# Design review: a minibinder against a TACK group peptidase A2 domain-containing protein

Target sequence, possibly one domain of the protein: MGVFRVRATIWNVQEPSKRTDVDLLVDTGSTYTVIPQSVLEKLGVVSIRTVRLRLADNRVIERPLGEVGIEIEGFRATATPAVFGEDDVYLLGSVTMEQLGLAPDPVEKRLKPVEALLMNSSSNLQRHRNMNGSYTSAKVST

Starting binder, 70 residues: SIYDELRERLRRIPGPAGREALRAFDRAREAASSRAEFRRRFHREALPILIDDLKAYINWTRVLNELDAQ

A model of the two together, with the target as the first chain:
Amino acid sequence: MGVFRVRATIWNVQEPSKRTDVDLLVDTGSTYTVIPQSVLEKLGVVSIRTVRLRLADNRVIERPLGEVGIEIEGFRATATPAVFGEDDVYLLGSVTMEQLGLAPDPVEKRLKPVEALLMNSSSNLQRHRNMNGSYTSAKVST
Amino acid sequence: SIYDELRERLRRIPGPAGREALRAFDRAREAASSRAEFRRRFHREALPILIDDLKAYINWTRVLNELDAQ
């Protein structure tokens, strides 16, 4: 349960003039950003695969996954994964926040830029830890 | 060039997804006459493949943002 929302502009990666503003609930427990299927369909976003999501009650569901461009407070990602969600589900997930270089500030209830990782050595391509969400894990099995 | 540096980062992604993305990078670089056209081509051909490896996807989209900043 995030405690605050942020305004984002999202667009169709292939056709950026197709864009809209949404308010997303900041949810560090969600791996993926989630946007209602109807909103993504109106933007012309197509699914590029199906992902399996584990819900809080331990059920596993499958949802389409696509891409949108996204901008939040001047920070932009040319593409971010977005799950085609149920109506009224608007979540900002951990993958998108990491792409934007943003982290939530729970005291001030806003996103803040994360300092760049210490890229002062050639060995600093280290991965961050795994991410979990409200749709708990989003691994796609092959 | 900046494209050569970015290509080297992509080359380090292991496995079939990295190889396919690298081929898409090269095709987009050869075909495009602008940065905007390169991004559209690369996104269409490569990023769906990279989404199967979220670590690679995140890394590569940050690389593309760096390209835009220049």

The site spans target strands, loops and a helix. From binder helix 3, H43 meets target V13, T78 and A79, P48 rests on target I48, I51 covers target L65 and P81, and D52 pairs with target R49. From helix 4, L54 and I58 lie against the target helix around V95, while Y57, T61, N65 and D68 make polar contacts with target E67, Q99 and R76.

All structures here are computed, and every effect on binding is a prediction, not a measurement.

## 1. R12M/K55Y/N59Q

The predicted grip of the R12M/K55Y/N59Q candidate tightens greatly over the starting design. Binder K55 has no stable partner, whereas Y55 lies against target L125 and R129. The binder repositions, and its H43 gains a hydrogen bond to target E67. Binder positions 12 and 59 make no lasting contact before or after, so the aromatic ring is a plausible contributor, though it is not tested alone. This candidate becomes the running best.

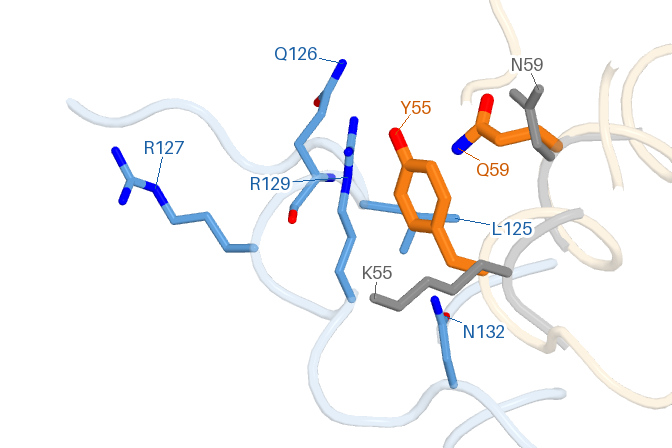
K55Y and N59Q with target L125, R129 and nearby residues; old side chains are gray, new ones orange and target residues blue. Each close-up shows one of several predicted models, with close polar atoms joined by dashes; the description keeps to bonds found in a majority of the models.

## 2. L54M/Y57R/D68Y

For L54M/Y57R/D68Y, predicted binding shows a large loss relative to the running best. Before the edits, binder L54 touches target Y32 and V95, Y57 bonds to target E67 and covers target P81, and D68 bonds to target T78. The candidate has no reliable bound arrangement, so the damage cannot be traced to a particular contact.

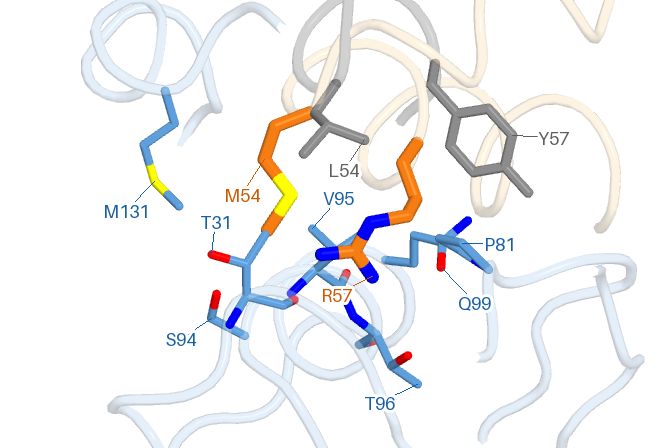
L54M and Y57R laid onto the earlier pose, with target P81, V95 and Q99.

## 3. L47P/Y55S/L64K

The L47P/Y55S/L64K candidate's affinity is estimated to be far lower than that of the running best. The edits replace side chains resting on target I48 and E67, L125 and R129, and T78, respectively, and no dependable pose remains. Proline, lacking a backbone amide hydrogen, may also disrupt binder helix 3.

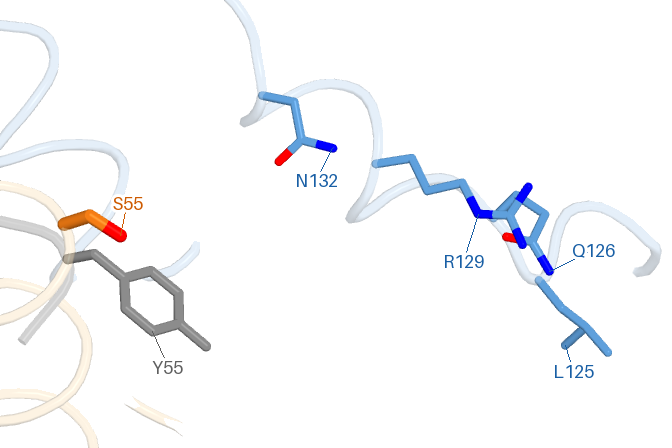
Y55S with target L125, Q126, R129 and N132.

## 4. P48Q/D52Y/Y55T

With P48Q/D52Y/Y55T, the binder's modelled hold loosens sharply. Target R49 loses both its backbone hydrogen bond with binder P48 and its salt bridge with binder D52. In the shifted pose, binder Y52 only grazes it, while Q48 and T55 find no stable partners. Giving up charge pairing and aromatic packing together probably explains the loss.

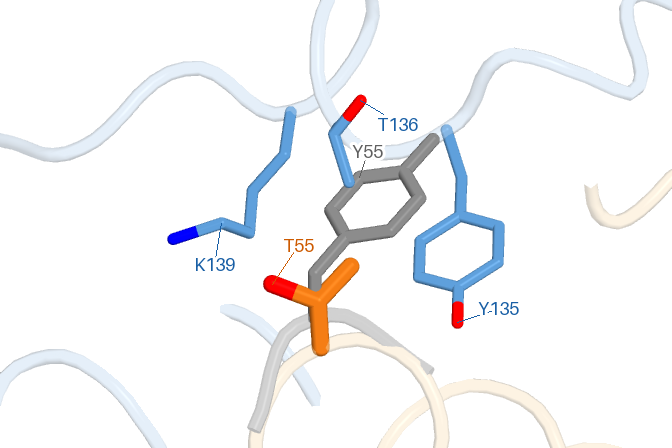
Y55T with target Y135, T136 and K139, the old binder laid onto the new pose.

## 5. H43M/D52A/L54K

The predicted grip of H43M/D52A/L54K loosens greatly, and the binder cannot be placed with confidence. Methionine is a poor substitute in the hydrogen bond to target E67, alanine cannot pair with target R49, and lysine brings a charge to a position that lay against target Y32 and V95. Any of these could contribute.

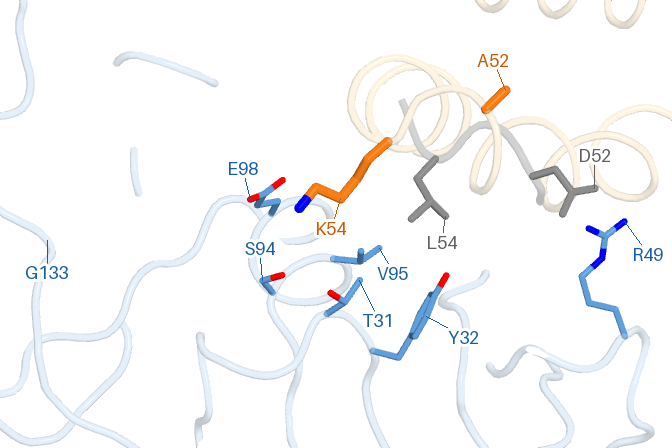
L54K and D52A with target Y32, R49 and V95.

## 6. D53E/L54V/Y57I

Computed binding for D53E/L54V/Y57I falls far below that of the running best. No trustworthy pose emerges. Binder D53, in a loop, has no regular contact to lose, but isoleucine at 57 lacks the hydroxyl and ring that engage target E67 and P81. Valine also shortens the reach of position 54, and both β-branched residues may strain helix 4.

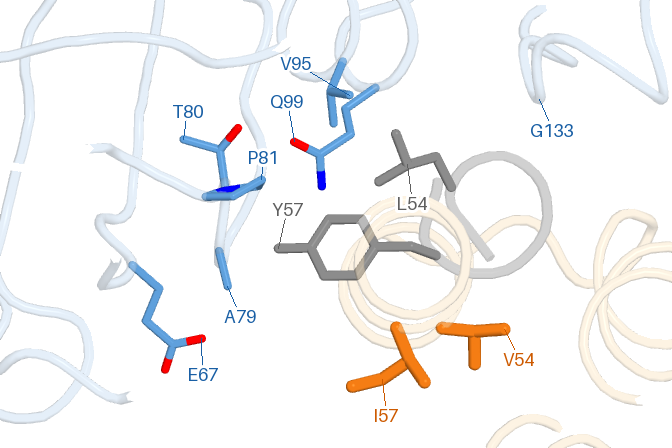
Y57I and L54V with target E67, P81 and V95.

## 7. D52Y/I58V/N65T

The D52Y/I58V/N65T candidate's affinity is estimated to be much lower than that of the running best. Binder Y52 leans on target R49 without the salt bridge. The smaller V58 keeps target Q99 but lets go of V95 and E98, and binder I51 leaves target P81. Since T65 preserves the bond to target T78's backbone, the other two edits are likelier causes.

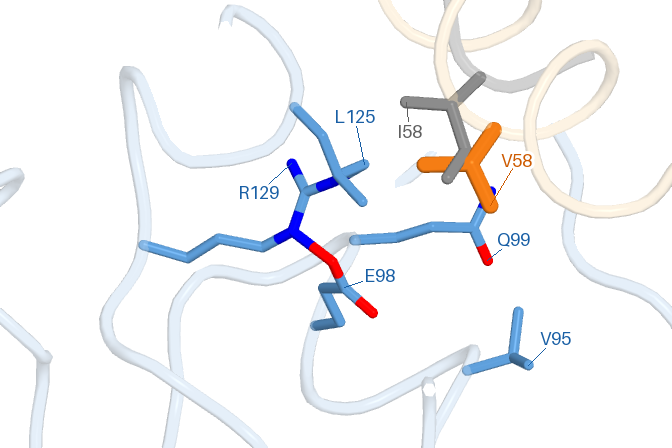
I58V with target V95, E98 and Q99.

## 8. L54I/Y55H/R62L

With L54I/Y55H/R62L, the predicted hold weakens severely. The binder moves, its I54 retains target V95 but not Y32, and its H55 fails to keep the tyrosine's contacts with target L125 and R129. Leucine at 62 cannot donate arginine's hydrogen bond to the backbone of target E98 and merely brushes target Q99.

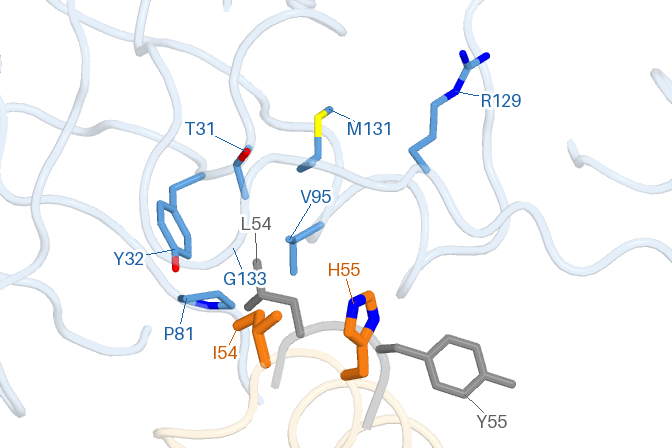
L54I and Y55H with target Y32, V95 and R129.

## 9. D4E/L47A/L67F

The predicted grip of D4E/L47A/L67F tightens. Binder L47 rests on target I48 and E67, which A47 scarcely reaches, yet binder H43 gains packing against target V13, as does N65 against target T78. Binder positions 4 and 67 have no steady partner in either design. A smaller residue at 47 may let its neighbors settle, although the edits are not separated. All three carry forward into the new running best.

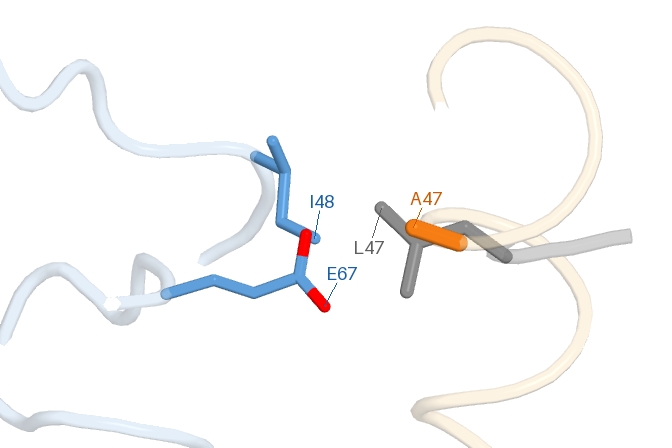
L47A with target I48 and E67.

## 10. H43T/R44L/I58R

For H43T/R44L/I58R, the computed result is a large loss of binding, with no convincing pose. Binder R44 only skims target Q14, so more is probably lost with H43, which engages target V13 and E67, and I58, which fits against target V95, E98 and Q99.

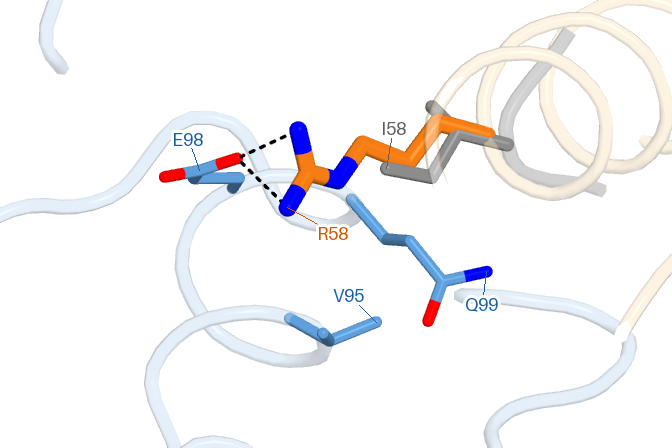
I58R with target V95, E98 and Q99.

## 11. Y3E/A47R/W60L

The Y3E/A47R/W60L candidate's estimated affinity is far below that of the running best. Binder R47 reaches target I48 and forms a salt bridge with target E67, while binder N65 loses its packing on target T78. Binder position 3 stays out of contact, and position 60 loses a faint touch on target E67. The contacts do not readily explain so large a drop.

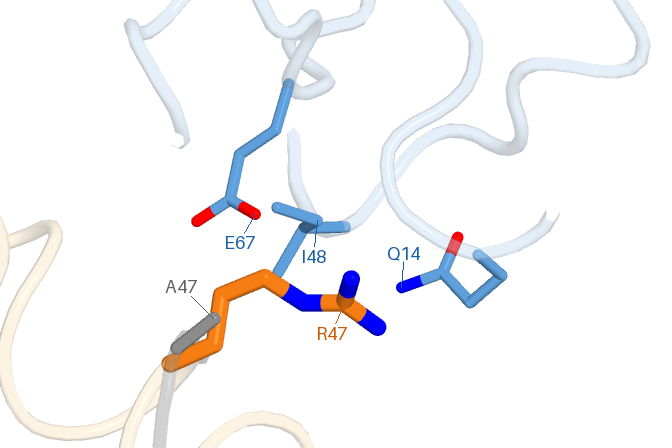
A47R with target Q14, I48 and E67.

## 12. G18A/I51F/W60L

With G18A/I51F/W60L, the modelled hold loosens greatly. Binder F51 keeps isoleucine's contacts with target I48, L65 and P81 and adds target R49 and E67, while binder A18 and L60 have no stable partners. The broader contact does not account for the loss. The ring may be too bulky, or W60L, shared with candidate 11, may unsettle the binder's fold.

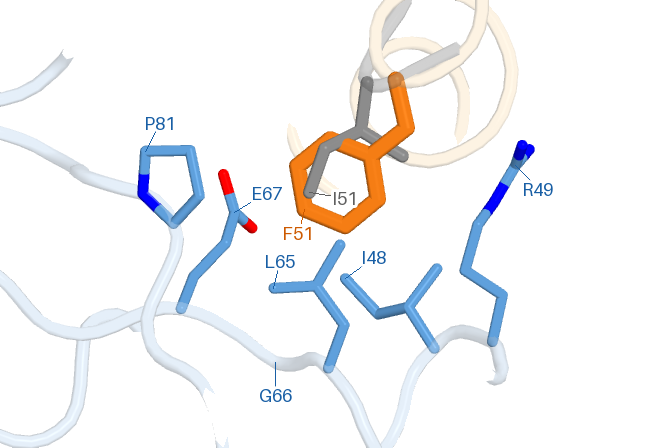
I51F with target I48, R49, L65, E67 and P81.

## 13. Y57Q/L64M/D68L

The grip of Y57Q/L64M/D68L is predicted to loosen sharply. Binder Q57 still touches target P81, but target E67 loses its hydrogen bonds from binder positions 57 and 43. Binder M64 and L68 largely release target T78, as does R39. Binder H43 bonds to that threonine instead, apparently without making up the difference.

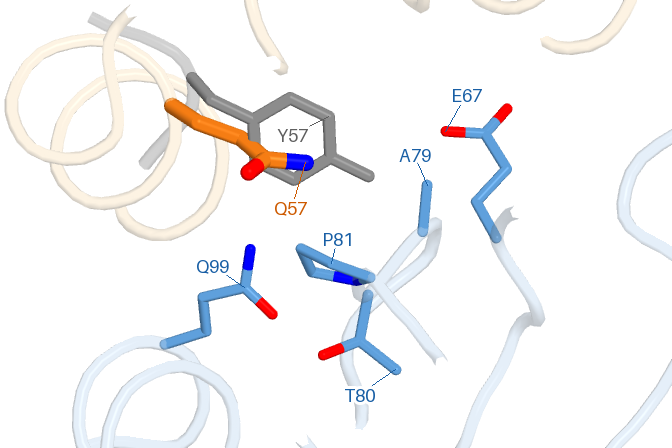
Y57Q with target E67, A79, T80 and P81.

## 14. D53N/T61R/N65D

Predicted binding for D53N/T61R/N65D shows a loss relative to the running best. Binder position 61 trades its hydrogen bond to target Q99 for contacts with target T78 and A79. D65 still engages target T78 but lacks asparagine's backbone bonds, as expected of a carboxylate that cannot donate hydrogen. Binder R39 and D68 also lose their bonds to target T78, while position 53 remains uninvolved.

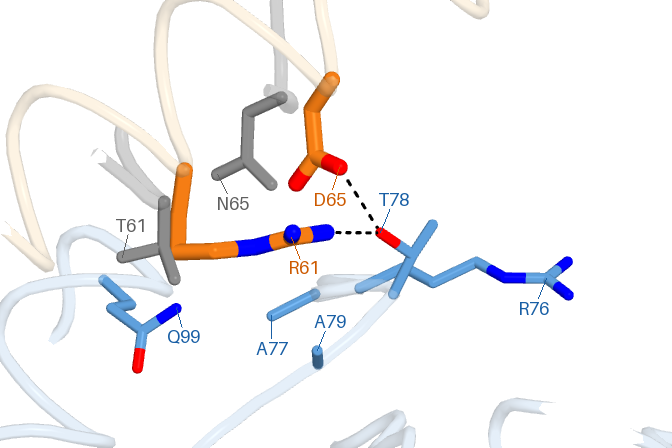
N65D and T61R with target R76, T78, A79 and Q99.

## 15. L54D/R62H/L64I

The L54D/R62H/L64I candidate's affinity is estimated to be much lower than that of the running best. Binder D54 hardly reaches target Y32, and I64 loses leucine's contact with target T78. H62 bonds to and rests on target E98, replacing arginine's backbone bond, so lost nonpolar packing seems the likelier explanation.

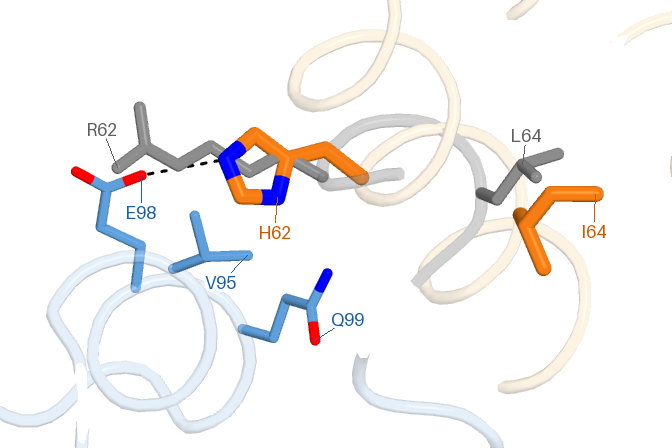
R62H and L64I with target V95, E98 and Q99, the old binder laid onto the new pose.

## 16. R44G/D52G/I58Q

With R44G/D52G/I58Q, the predicted hold loosens. Binder G52 gives up the salt bridge to target R49, and Q58 replaces isoleucine's packing with a hydrogen bond to target E98, whose backbone loses binder R62. Contact at position 44 stays marginal, though both glycines may make helix 3 less stable.

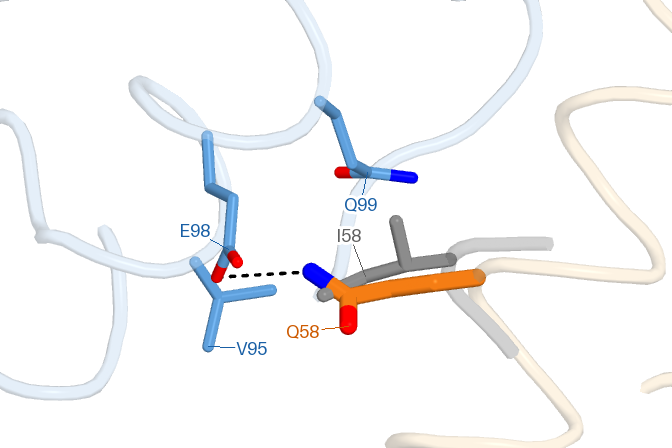
I58Q with target V95, E98 and Q99.

## 17. Y3I/A47R/I58V

The computed grip of Y3I/A47R/I58V loosens greatly. Binder R47 again pairs with target E67, V58 again loses target V95, and position 3 stays out of contact. The binder shifts, separating its R39, H43 and I51 from target T78, V13 and P81, respectively. The added salt bridge appears unable to offset these losses.

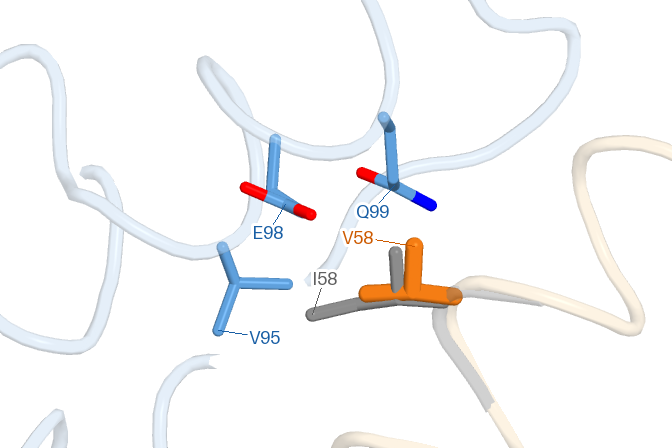
I58V with target V95, E98 and Q99, the old binder laid onto the new pose.

## 18. H43T/D52Y/L54I

For H43T/D52Y/L54I, modelled binding drops far below that of the running best. In an altered pose, the short binder T43 only brushes target V13 and E67, and Y52 replaces the salt bridge to target R49 with packing. Binder I54 touches target V95 as well as Y32, so the missing polar contacts are plausible causes.

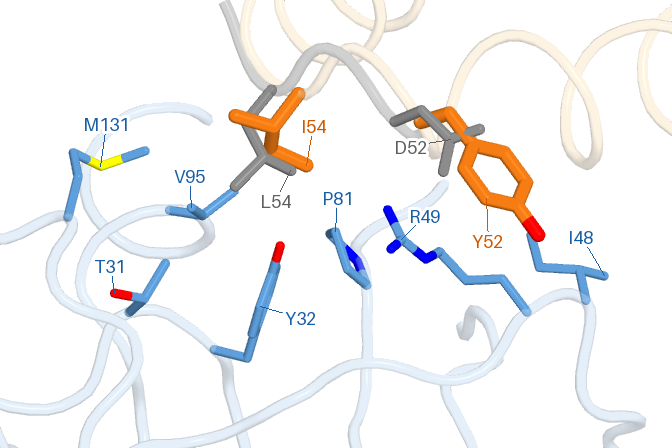
L54I and D52Y with target Y32, R49 and V95.

## 19. H43I/P48E/I58K

The H43I/P48E/I58K candidate's affinity is estimated to be far lower than that of the running best. Binder I43 keeps target V13 but loses target E67. K58 exchanges target V95 for a salt bridge to target E98, and binder R62 loses its backbone bond there. Binder E48 engages target I48 and R49 more closely than proline does, apparently without compensating.

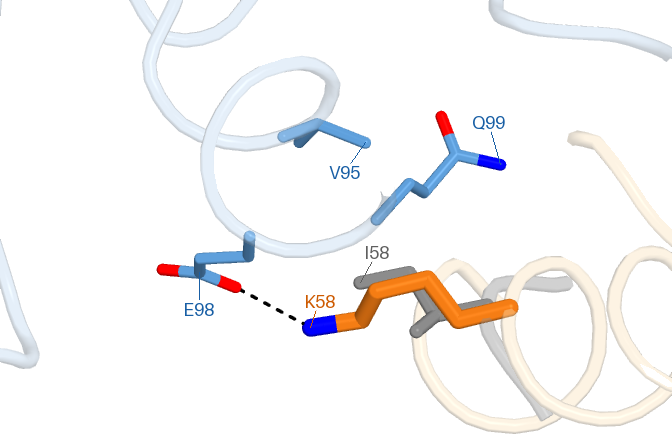
I58K with target V95, E98 and Q99.

## What the target wants from a binder

The overall best is candidate 9, which carries D4E/R12M/L47A/K55Y/N59Q/L67F and is predicted to bind far better than the start, with a confidently modelled interface.

Final sequence: SIYEELRERLRMIPGPAGREALRAFDRAREAASSRAEFRRRFHREAAPILIDDLYAYIQWTRVLNEFDAQ

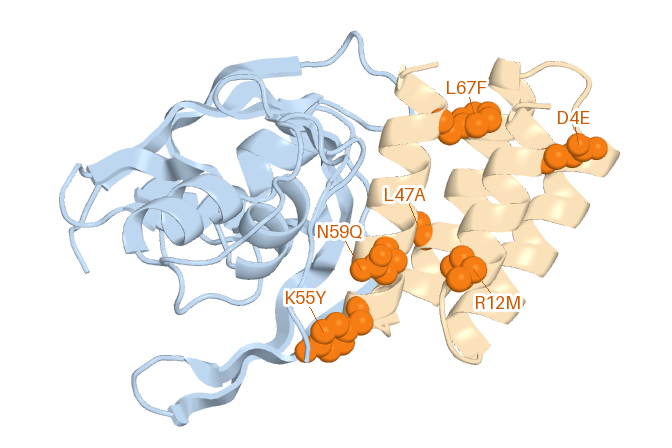
The final complex, with the target pale blue, the binder pale orange and side chains that differ from the start as orange spheres.

Every candidate combines edits, so preferences at single positions are inferences. On binder helix 3, the predictions favor histidine at 43 for target E67, isoleucine at 51 for target I48, L65 and P81, and aspartate at 52 for target R49, with a small residue at 47.

On helix 4, they favor leucine at 54 against target Y32, tyrosine at 57 spanning target E67 and P81, and isoleucine at 58 against target V95, E98 and Q99. Hydrogen bonds from binder T61 and R62 reach the same target helix, while binder R39, N65 and D68 bond to target T78 and L64 packs beside it. Tyrosine at 55 accompanies the largest predicted gain and looks worth keeping, although it is not among the final design's steady contacts.

The predictions disfavor removing the charge at binder position 52, replacing the rings at 43 and 57, putting shorter or polar side chains at 54 and 58, and introducing proline or glycine into helix 3. Arginine at 47, phenylalanine at 51 and leucine at 60 also appear only in losing candidates. Overall, they favor preserving the existing fit over adding bulk or new salt bridges.